Mutating a nanobody against a Kriegella response regulator receiver domain

The target, a response regulator receiver domain-containing protein from Kriegella: MKKVETVYIIDDDEIAIFCIKKSLKQIAFCDNLIIFNDGITALDHFVKLAKNNIKSSSIIFLDINMPEMSGWHFLEELKNISGNEAGKDGIYVMSSSLDVADIEKVHNNSLATKFLPKPVTSALLLDIF

The starting binder, a nanobody: EVQLQASGGGFVQPGGSLRLSCAASGSTSGLRSIGWFRQAPGKEREFVSAIVFTGKDLSYYADSVKGRFTISRDNSKNTVYLQMNSLRAEDTATYYCAPGGRSSSRTSPRYWGQGTQVTVSS

Here is the predicted structure of the unmutated complex.
């Protein structure tokens, strides 16, 4: 499996974050792992990267259900960043629920790659990558 | 709204054991995981263990407790247990249980509750 340079986790749930971190570590998925506990802070980070023309490979694991800024709102804002390179290797949208409407929204979103049910395990990651 | 109450703390000598309980009450239908956290005086809260409710529950442990602590669930009682074996002085802390997923505010005293004190000392 080819390593991804940077992985971002955007999720306010400390349990979910720990699960994903452990799964990524078990399969040596990436060189850099960056965690944001909310969409607003994550968005500010990506705006800065775009302004500075920083281009690198990255994957984003994005939770739908976050306070303040939902994953859906985050995707809309990310789409509007001129020069954005964040998530070029994939944006994987996570949810604890198997709501068909949410799954369809992911499939119809221009930025999102795939819906992932929580918990995100190493087995799930190996299945996809 | 779900309410979680931690209990079962106490005094124990190094090498001893304790079992903590996290009882869930109120609106539990959306509860998908429960985690144990601890905070020693002057330190930040840290993750200890979690159980995620899938068909065959998945258990997670911080490296510092792996092999010594076991998390489990009693499906009929809406209760999660943390069996703590081979306790060490550095395990001394107030232990809290909290639900996974989005909640009102993680800085709120109501979110964390009172916790249960574990003291490991000779």
């Amino acid at each position: 499996m080819k390593k991804v340079e940077t992985v971002y986790i955007i999720d306010d749930d400390e349990i979910a974050i720990f699960c994903i971190k452990k799964s990524l570590k078990q399969i040596a998925f990436c060189d850099n792992l960056i965690i944001f506990n909310d969409g607003i802070t994550a968005l500010d980070h990506f705006v800065k990267l775009a302004k500075n023309n920083i281009k690198s490979s990255s994957i984003i694991f994005l939770d739908i259900n976050m306070p303040e800024m939902s994953g859906w709102h985050f995707l809309e804002e990310l789409k509007n960043i001129s020069g954005n390179e964040a998530g070029k290797d994939g944006i994987y949208v996570m949810s604890s629920s198997l709501d068909v409407a949410d799954i369809e929204k992911v499939h119809n979103n221009s930025l999102a790659t795939k819906f992932l049910p929580k918990p995100v395990t190493s087995a799930l990651l190996l299945d996809i990558f | 709204e779900v309410q979680l109450q931690a209990s079962g703390g106490g005094f124990v000598q190094p090498g001893g054991s304790l079992r903590l309980s996290c009882a869930a009450s109120g609106s539990t239908s959306g509860l998908r995981s429960i985690g144990w956290f601890r905070q020693a005086p002057g330190k930040e809260r840290e993750f200890v263990s979690a159980i995620v409710f899938t068909g065959k529950d998945l258990s997670y442990y911080a490296d510092s407790v792996k092999g010594r602590f076991t998390i489990s669930r009693d499906n009929s009682k809406n209760t999660v247990y943390l069996q703590m074996n081979s306790l060490r002085a550095e395990d001394t802390a107030t232990y809290y249980c909290a639900p996974g997923g989005r909640s009102s505010s993680r800085t709120s005293p109501r979110y964390w509750g009172q916790g249960t004190q574990v003291t490991v000392s000779s």

The site combines a helical stretch of the target, including Glu14, Ile15, Phe18, Cys19 and Lys22, with loops carrying Asp12, Asp13, Asn65, Ser96 and Pro119. Numbering is sequential along each chain and follows no antibody scheme. All structures and binding outcomes here are computed, not measured. Each trial mutates the template, meaning the best design so far.

1. Problem: Binder Gly100, in CDR3, grazes target Asp13 and Ile15. Would dropping Gly100Leu from the panel mean missing a better binder? Solution: No, predicted binding declines sharply. No reliable pose emerges. Leucine may crowd a close approach to the target, or the loop may need glycine's flexibility.

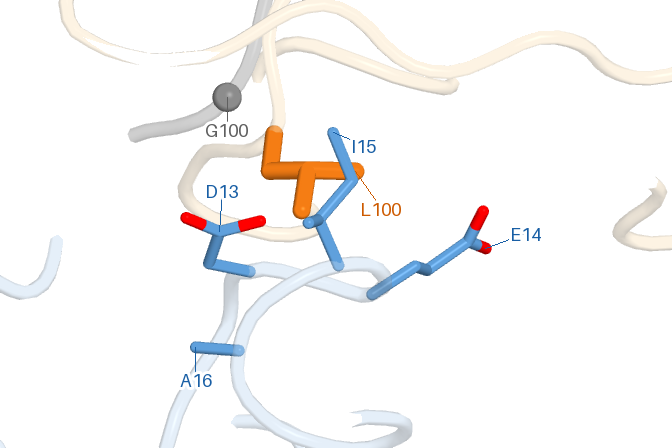
Gly100Leu near target Asp13 and Ile15, with the old side chain gray, the new one orange and target residues blue. Dashes in these pictures mark polar contacts in a single prediction; the description keeps to bonds found in a majority of the models.

2. Problem: Binder Arg32 (CDR1) packs against target Ser96 and hydrogen-bonds to its backbone, Val52 (CDR2) meets Pro119, and Arg106 (CDR3) bonds to Asp12's backbone. What would you anticipate from Arg32Glu, Val52Phe and Arg106Ile together? Solution: Essentially no predicted change, so the template stays. Glu32 bonds to Ser96, and Phe52 reaches Ile15 and Cys19 as well as Pro119. However, Ile106 makes no lasting contact and binder Ala50 leaves Ile15, so gains and losses may cancel.

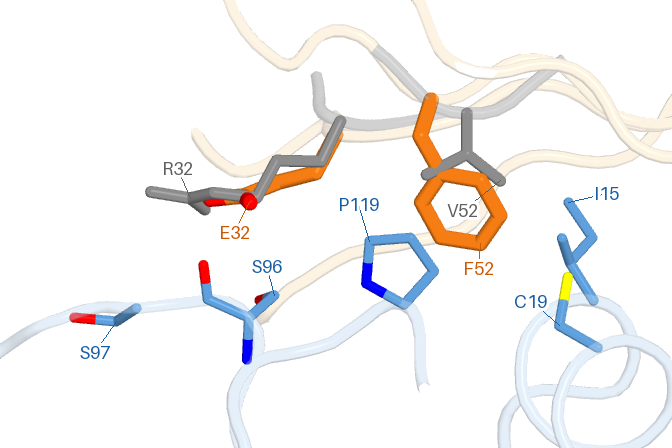
Val52Phe and Arg32Glu with target Ile15, Cys19, Ser96 and Pro119.

3. Problem: Binder Ile34, in CDR1, only brushes target Ile15. Does Ile34Leu leave binding unchanged? Solution: No, predicted binding goes down, and the complex cannot be placed with confidence. So faint a contact hardly explains this; the different branching may disturb the nanobody's own packing.

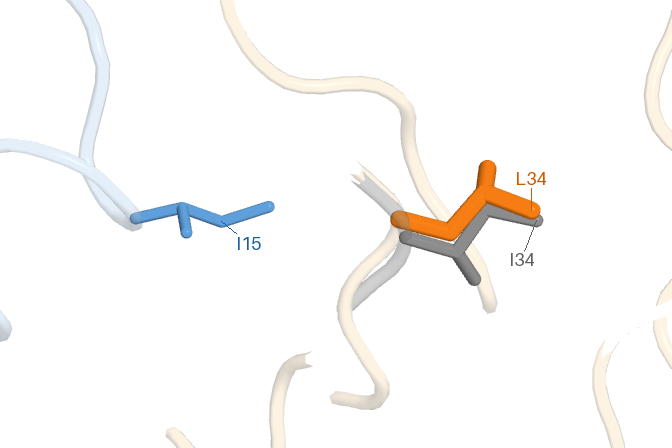
Ile34Leu beside target Ile15.

4. Problem: Binder Ser33 (CDR1) rests on target Ile15, Leu58 (CDR2) on Pro119, and Arg102 (CDR3) on Asn65, to which it also hydrogen-bonds. Should Ser33Val, Leu58His and Arg102Lys go into affinity maturation together? Solution: No, they seem to undermine predicted binding severely. No dependable pose results. Crowding at Ile15, added polarity at Pro119 or a lost hydrogen bond could each contribute.

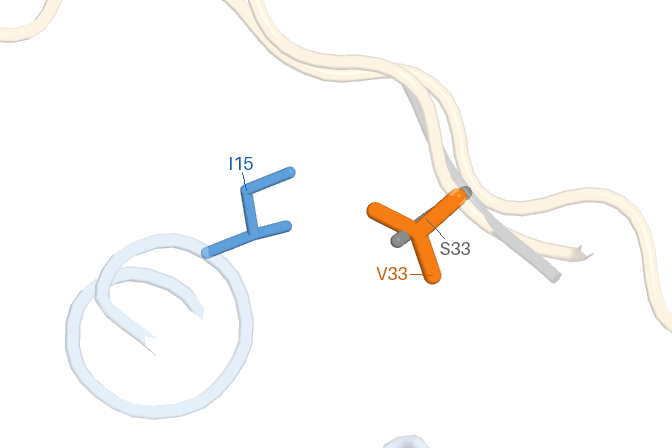
Ser33Val beside target Ile15.

5. Problem: In binder CDR3, Gly100 skims target Asp13 and Ile15, Gly101 hydrogen-bonds through its backbone to Asp13, and Arg106 bonds to Asp12's backbone. Would skipping the combination Gly100Leu, Gly101His and Arg106Lys forfeit a better binder? Solution: No, computed binding declines. The pose is uncertain. Gly100Leu is damaging alone and may be responsible, so little follows about its companions.

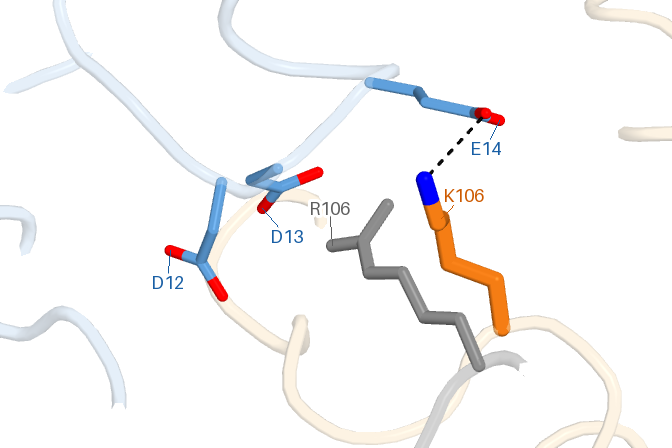
Arg106Lys near target Asp12, Asp13 and Glu14.

6. Problem: Binder Arg32 contacts target Ser96, Arg102 contacts Asn65, and Ser59 (CDR2) has no steady partner. What do you expect from Arg32Trp, Ser59Lys and Arg102Asn? Solution: A predicted improvement, and this becomes the template. Trp32 lies against Ile15, Ala16, Lys118 and Pro119, while Lys59 stays free and Asn102 grazes Asn65 and Ser96. Binder Ser103 gains a bond to Asn65's backbone, though Ser33 and Thr54 lose their packing. A broad ring covering nonpolar surface is a plausible reason, but no mutation is tested alone.

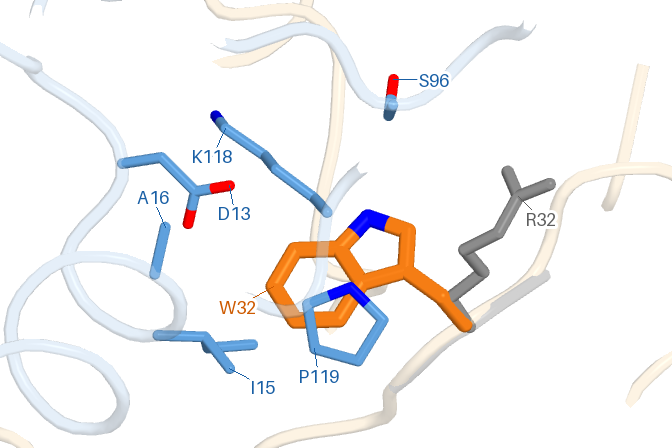
Arg32Trp with target Ile15, Ala16, Ser96, Lys118 and Pro119.

7. Problem: Binder Gly35 (CDR1) brushes target Ile15, Gly101 bonds to Asp13, and Ser103 (CDR3) hydrogen-bonds to Asp12 and the backbones of Asn65 and Met66. Do Gly35Thr, Gly101His and Ser103Val leave binding unchanged? Solution: No, predicted binding falls steeply. No credible pose remains. Valine lacks serine's hydroxyl and both glycines gain bulk, but these possible causes cannot be separated.

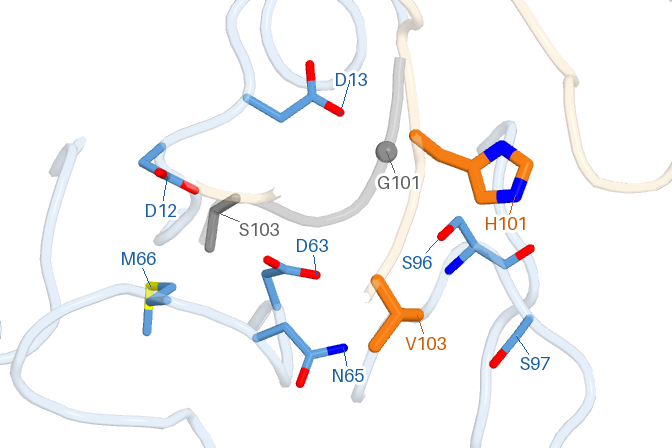
Ser103Val and Gly101His near target Asp12, Asp13, Asn65 and Met66.

8. Problem: Binder Trp32 covers target Ile15, Ala16, Lys118 and Pro119, Gly101 bonds to Asp13, and Ser103 to Asp12, Asn65 and Met66. Do Trp32Ala, Gly101Gln and Ser103Tyr belong in a maturation round? Solution: They are optional; predicted binding seems unaffected, and the template stays. The pose shifts, with Ala32 out of contact and Tyr103 just reaching Asn65. Gln101 keeps the backbone bond and packs against Asp13, binder Thr54 and Leu58 settle on Pro119, and Arg110 forms a salt bridge with Glu14. These gains may offset the lost ring.

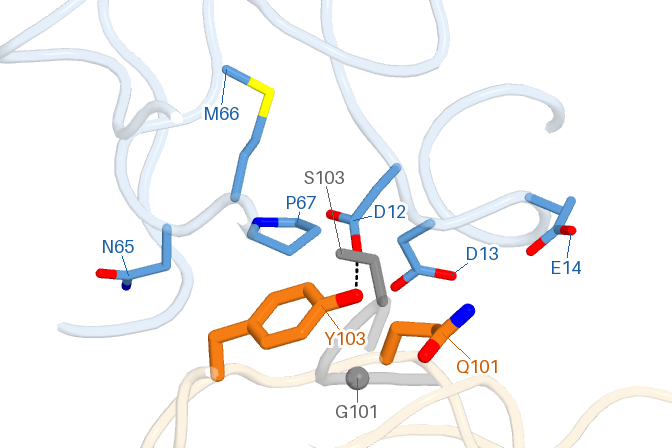
Gly101Gln and Ser103Tyr near target Asp12, Asp13 and Asn65.

9. Problem: Binder Gly35 lightly touches target Ile15. Would leaving out Gly35Glu mean overlooking a better binder? Solution: No, modelled binding is far weaker, with no trustworthy pose. Together with the threonine variant, this suggests little room here, and a carboxylate would also suit nonpolar Ile15 poorly.

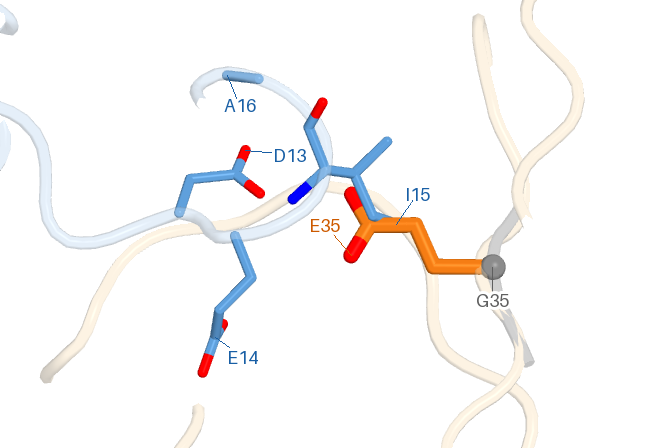
Gly35Glu near target Glu14 and Ile15.

10. Problem: Binder Gly100 sits at the edge of target Asp13 and Ile15. What outcome would you anticipate for Gly100Asp? Solution: A large predicted decline. The binder finds no convincing pose. Repulsion from Asp13 may contribute, but neutral leucine also fares badly, which points to limited space or a need for glycine's backbone freedom.

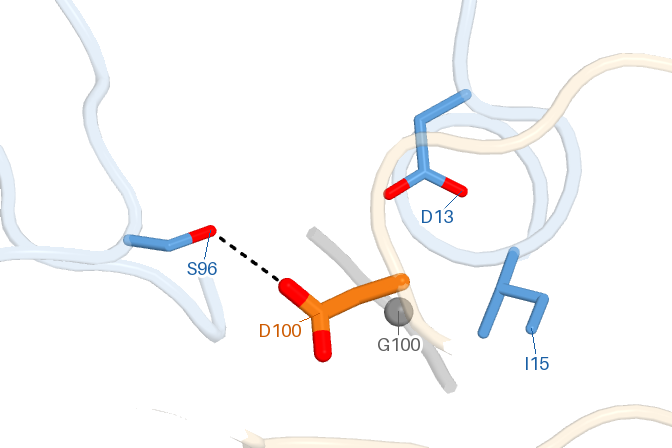
Gly100Asp near target Asp13, Ile15 and Ser96.

11. Problem: In this template, binder Ser33 only skims target Ile15. Is binding unchanged by Ser33Arg? Solution: No, predicted binding drops greatly, and no pose is well supported. A long, charged side chain probably fits badly beside Ile15, despite the acidic residues nearby.

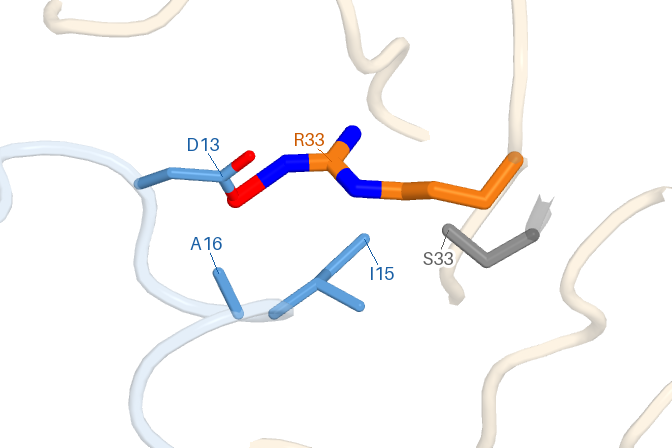
Ser33Arg near target Asp13, Ile15 and Ala16.

12. Problem: Binder Asn102 grazes target Asn65 and Ser96, Ser103 bonds to Asp12, Asn65 and Met66, and Arg106 now forms a salt bridge with Glu14. Should Asn102Thr, Ser103Leu and Arg106Lys advance together? Solution: No, they seem to weaken predicted binding. Thr102 brushes Asp12, Asp13 and Glu14, Leu103 packs against Asp12 and Pro67, and Lys106 holds no contact. The new packing may not repay the lost polar bonds.

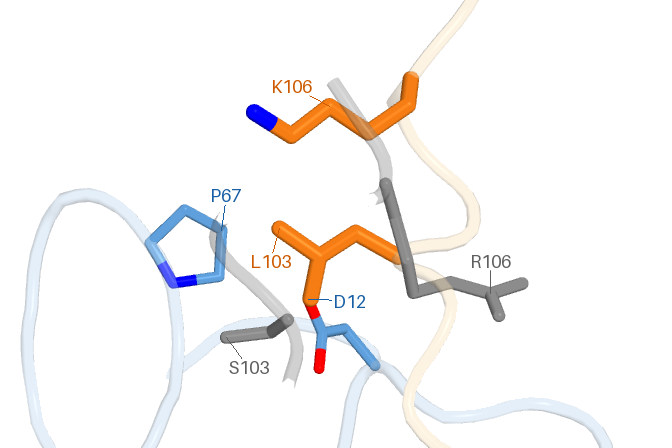
Ser103Leu and Arg106Lys, with target Asp12 and Pro67.

13. Problem: Binder Pro109, in CDR3, has no lasting contact with the target. Would discarding Pro109Ser mean missing a better binder? Solution: Yes, it is predicted to bind better and becomes the template. Ser109 also stays off the target, but binder Ser33 regains Ile15 and Thr54 regains Pro119, while Ser103 loses its bond to Asn65. The effect looks indirect: removing proline's ring may let the loop settle differently.

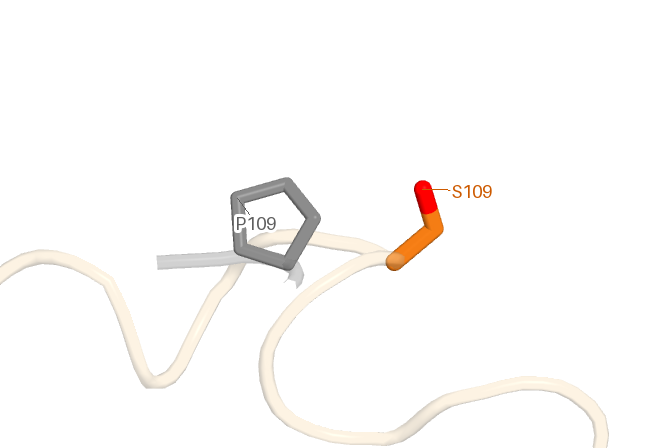
Pro109Ser, with no target residue close enough to draw.

14. Problem: Binder Ala98, at the base of CDR3, just reaches target Ile15. What would you expect of Ala98Tyr? Solution: A predicted improvement, making this the template. Tyr98 packs against Glu14 and Ile15 and hydrogen-bonds to Glu14's backbone. Binder Leu58 gains contact with Pro119, while Arg106 gives up packing and a salt bridge with Asp13. Tyrosine probably fills space that alanine leaves empty, offering both a ring and a hydroxyl.

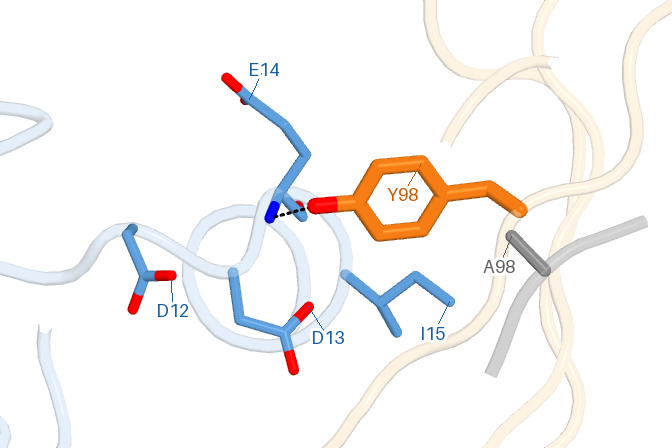
Ala98Tyr with target Asp13, Glu14 and Ile15.

15. Problem: Binder Ser33 now packs against target Ile15. Does Ser33Asp leave binding as it is? Solution: No, computed binding goes down. Asp33 hardly reaches Ile15, and neighboring Trp32 loses Ala16, Ser96 and Lys118, although binder Arg110 gains salt bridges to Asp12 and Asp13. Considering the valine and arginine variants too, this position seems to prefer something small and neutral.

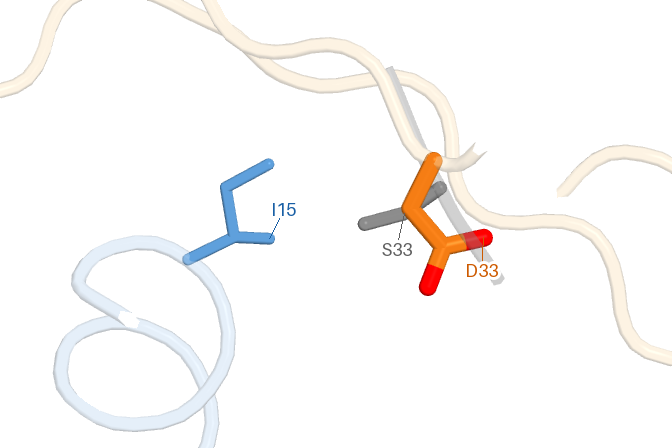
Ser33Asp beside target Ile15.

16. Problem: Binder Tyr111, in CDR3, grazes target Asp12. Should Tyr111Ala go into affinity maturation? Solution: It is optional; predicted binding is about the same, and the template stays. Ala111 makes no steady contact, while binder Arg110 pairs with Asp12 and packs against Asp13. The ring probably contributes little, or Arg110 compensates.

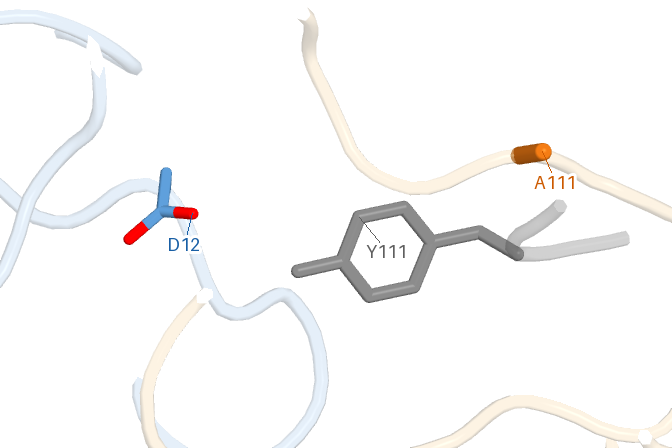
Tyr111Ala near target Asp12.

17. Problem: Binder Asn102 now rests on target Asn65 and hydrogen-bonds to Ser96. Would dropping Asn102Asp cost us a better binder? Solution: No, it is predicted to bind about equally, and the template stays. Asp102 only brushes Asn65 and Ser96, which suggests that the amide's contacts add little.

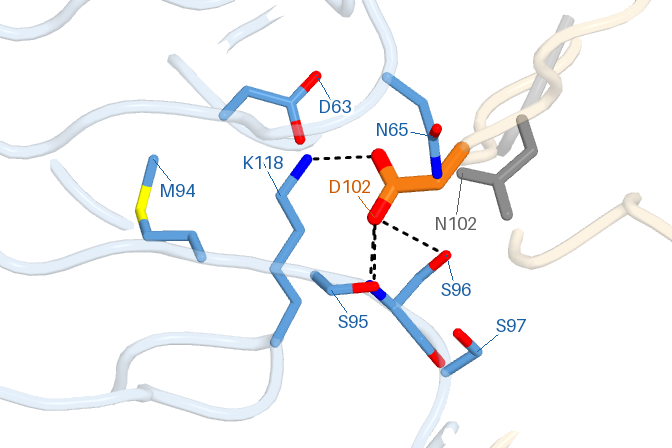
Asn102Asp near target Asn65, Ser96 and Lys118.

The best design is the template from trial 14. It carries Arg32Trp, Ser59Lys, Ala98Tyr, Arg102Asn and Pro109Ser, has a confidently modelled interface, and is predicted to bind far better than the start.

Its sequence: EVQLQASGGGFVQPGGSLRLSCAASGSTSGLWSIGWFRQAPGKEREFVSAIVFTGKDLKYYADSVKGRFTISRDNSKNTVYLQMNSLRAEDTATYYCYPGGNSSSRTSSRYWGQGTQVTVSS

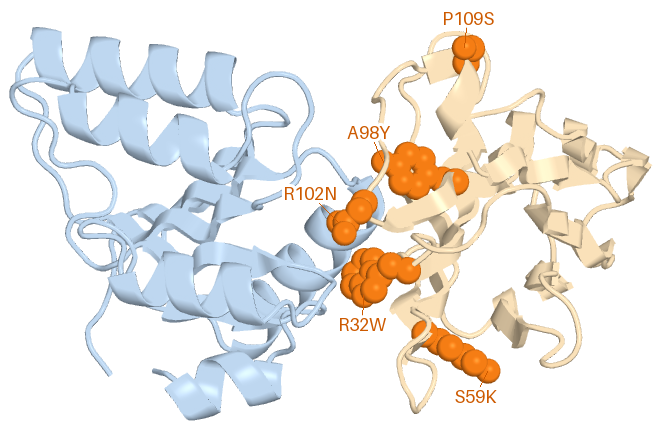
The final complex, with the target pale blue, the binder pale orange and side chains that differ from the start as orange spheres.

Against this target, the predictions favor close, mostly nonpolar packing around its Ile15, supplied by binder Trp32, Ser33, Phe37, Ala50 and Tyr98. Tyrosine at 98 helps on its own, adding a bond to target Glu14's backbone. Tryptophan at 32 spans from Ile15 to Pro119, although its individual benefit is unproven. Binder Val52, Thr54 and Leu58 also meet Pro119, while framework aromatics Phe47 and Tyr60 cover target Phe18, with Tyr60 extending to Cys19 and Lys22.

Around the edge, binder Gly101 bonds through its backbone to target Asp13, and binder Asp63 pairs with target Lys25. Binder Lys66 remains near the like charge of target Lys22, an untested mismatch. Positions 102 and 111 tolerate the single mutations tried, and serine is favored over proline at 109.

The predictions also favor keeping glycine at binder positions 35 and 100, serine at 33 and isoleucine at 34. Avoid adding bulk or charge at 33, 35 and 100, where even a light contact with Ile15 seems to leave little spare room.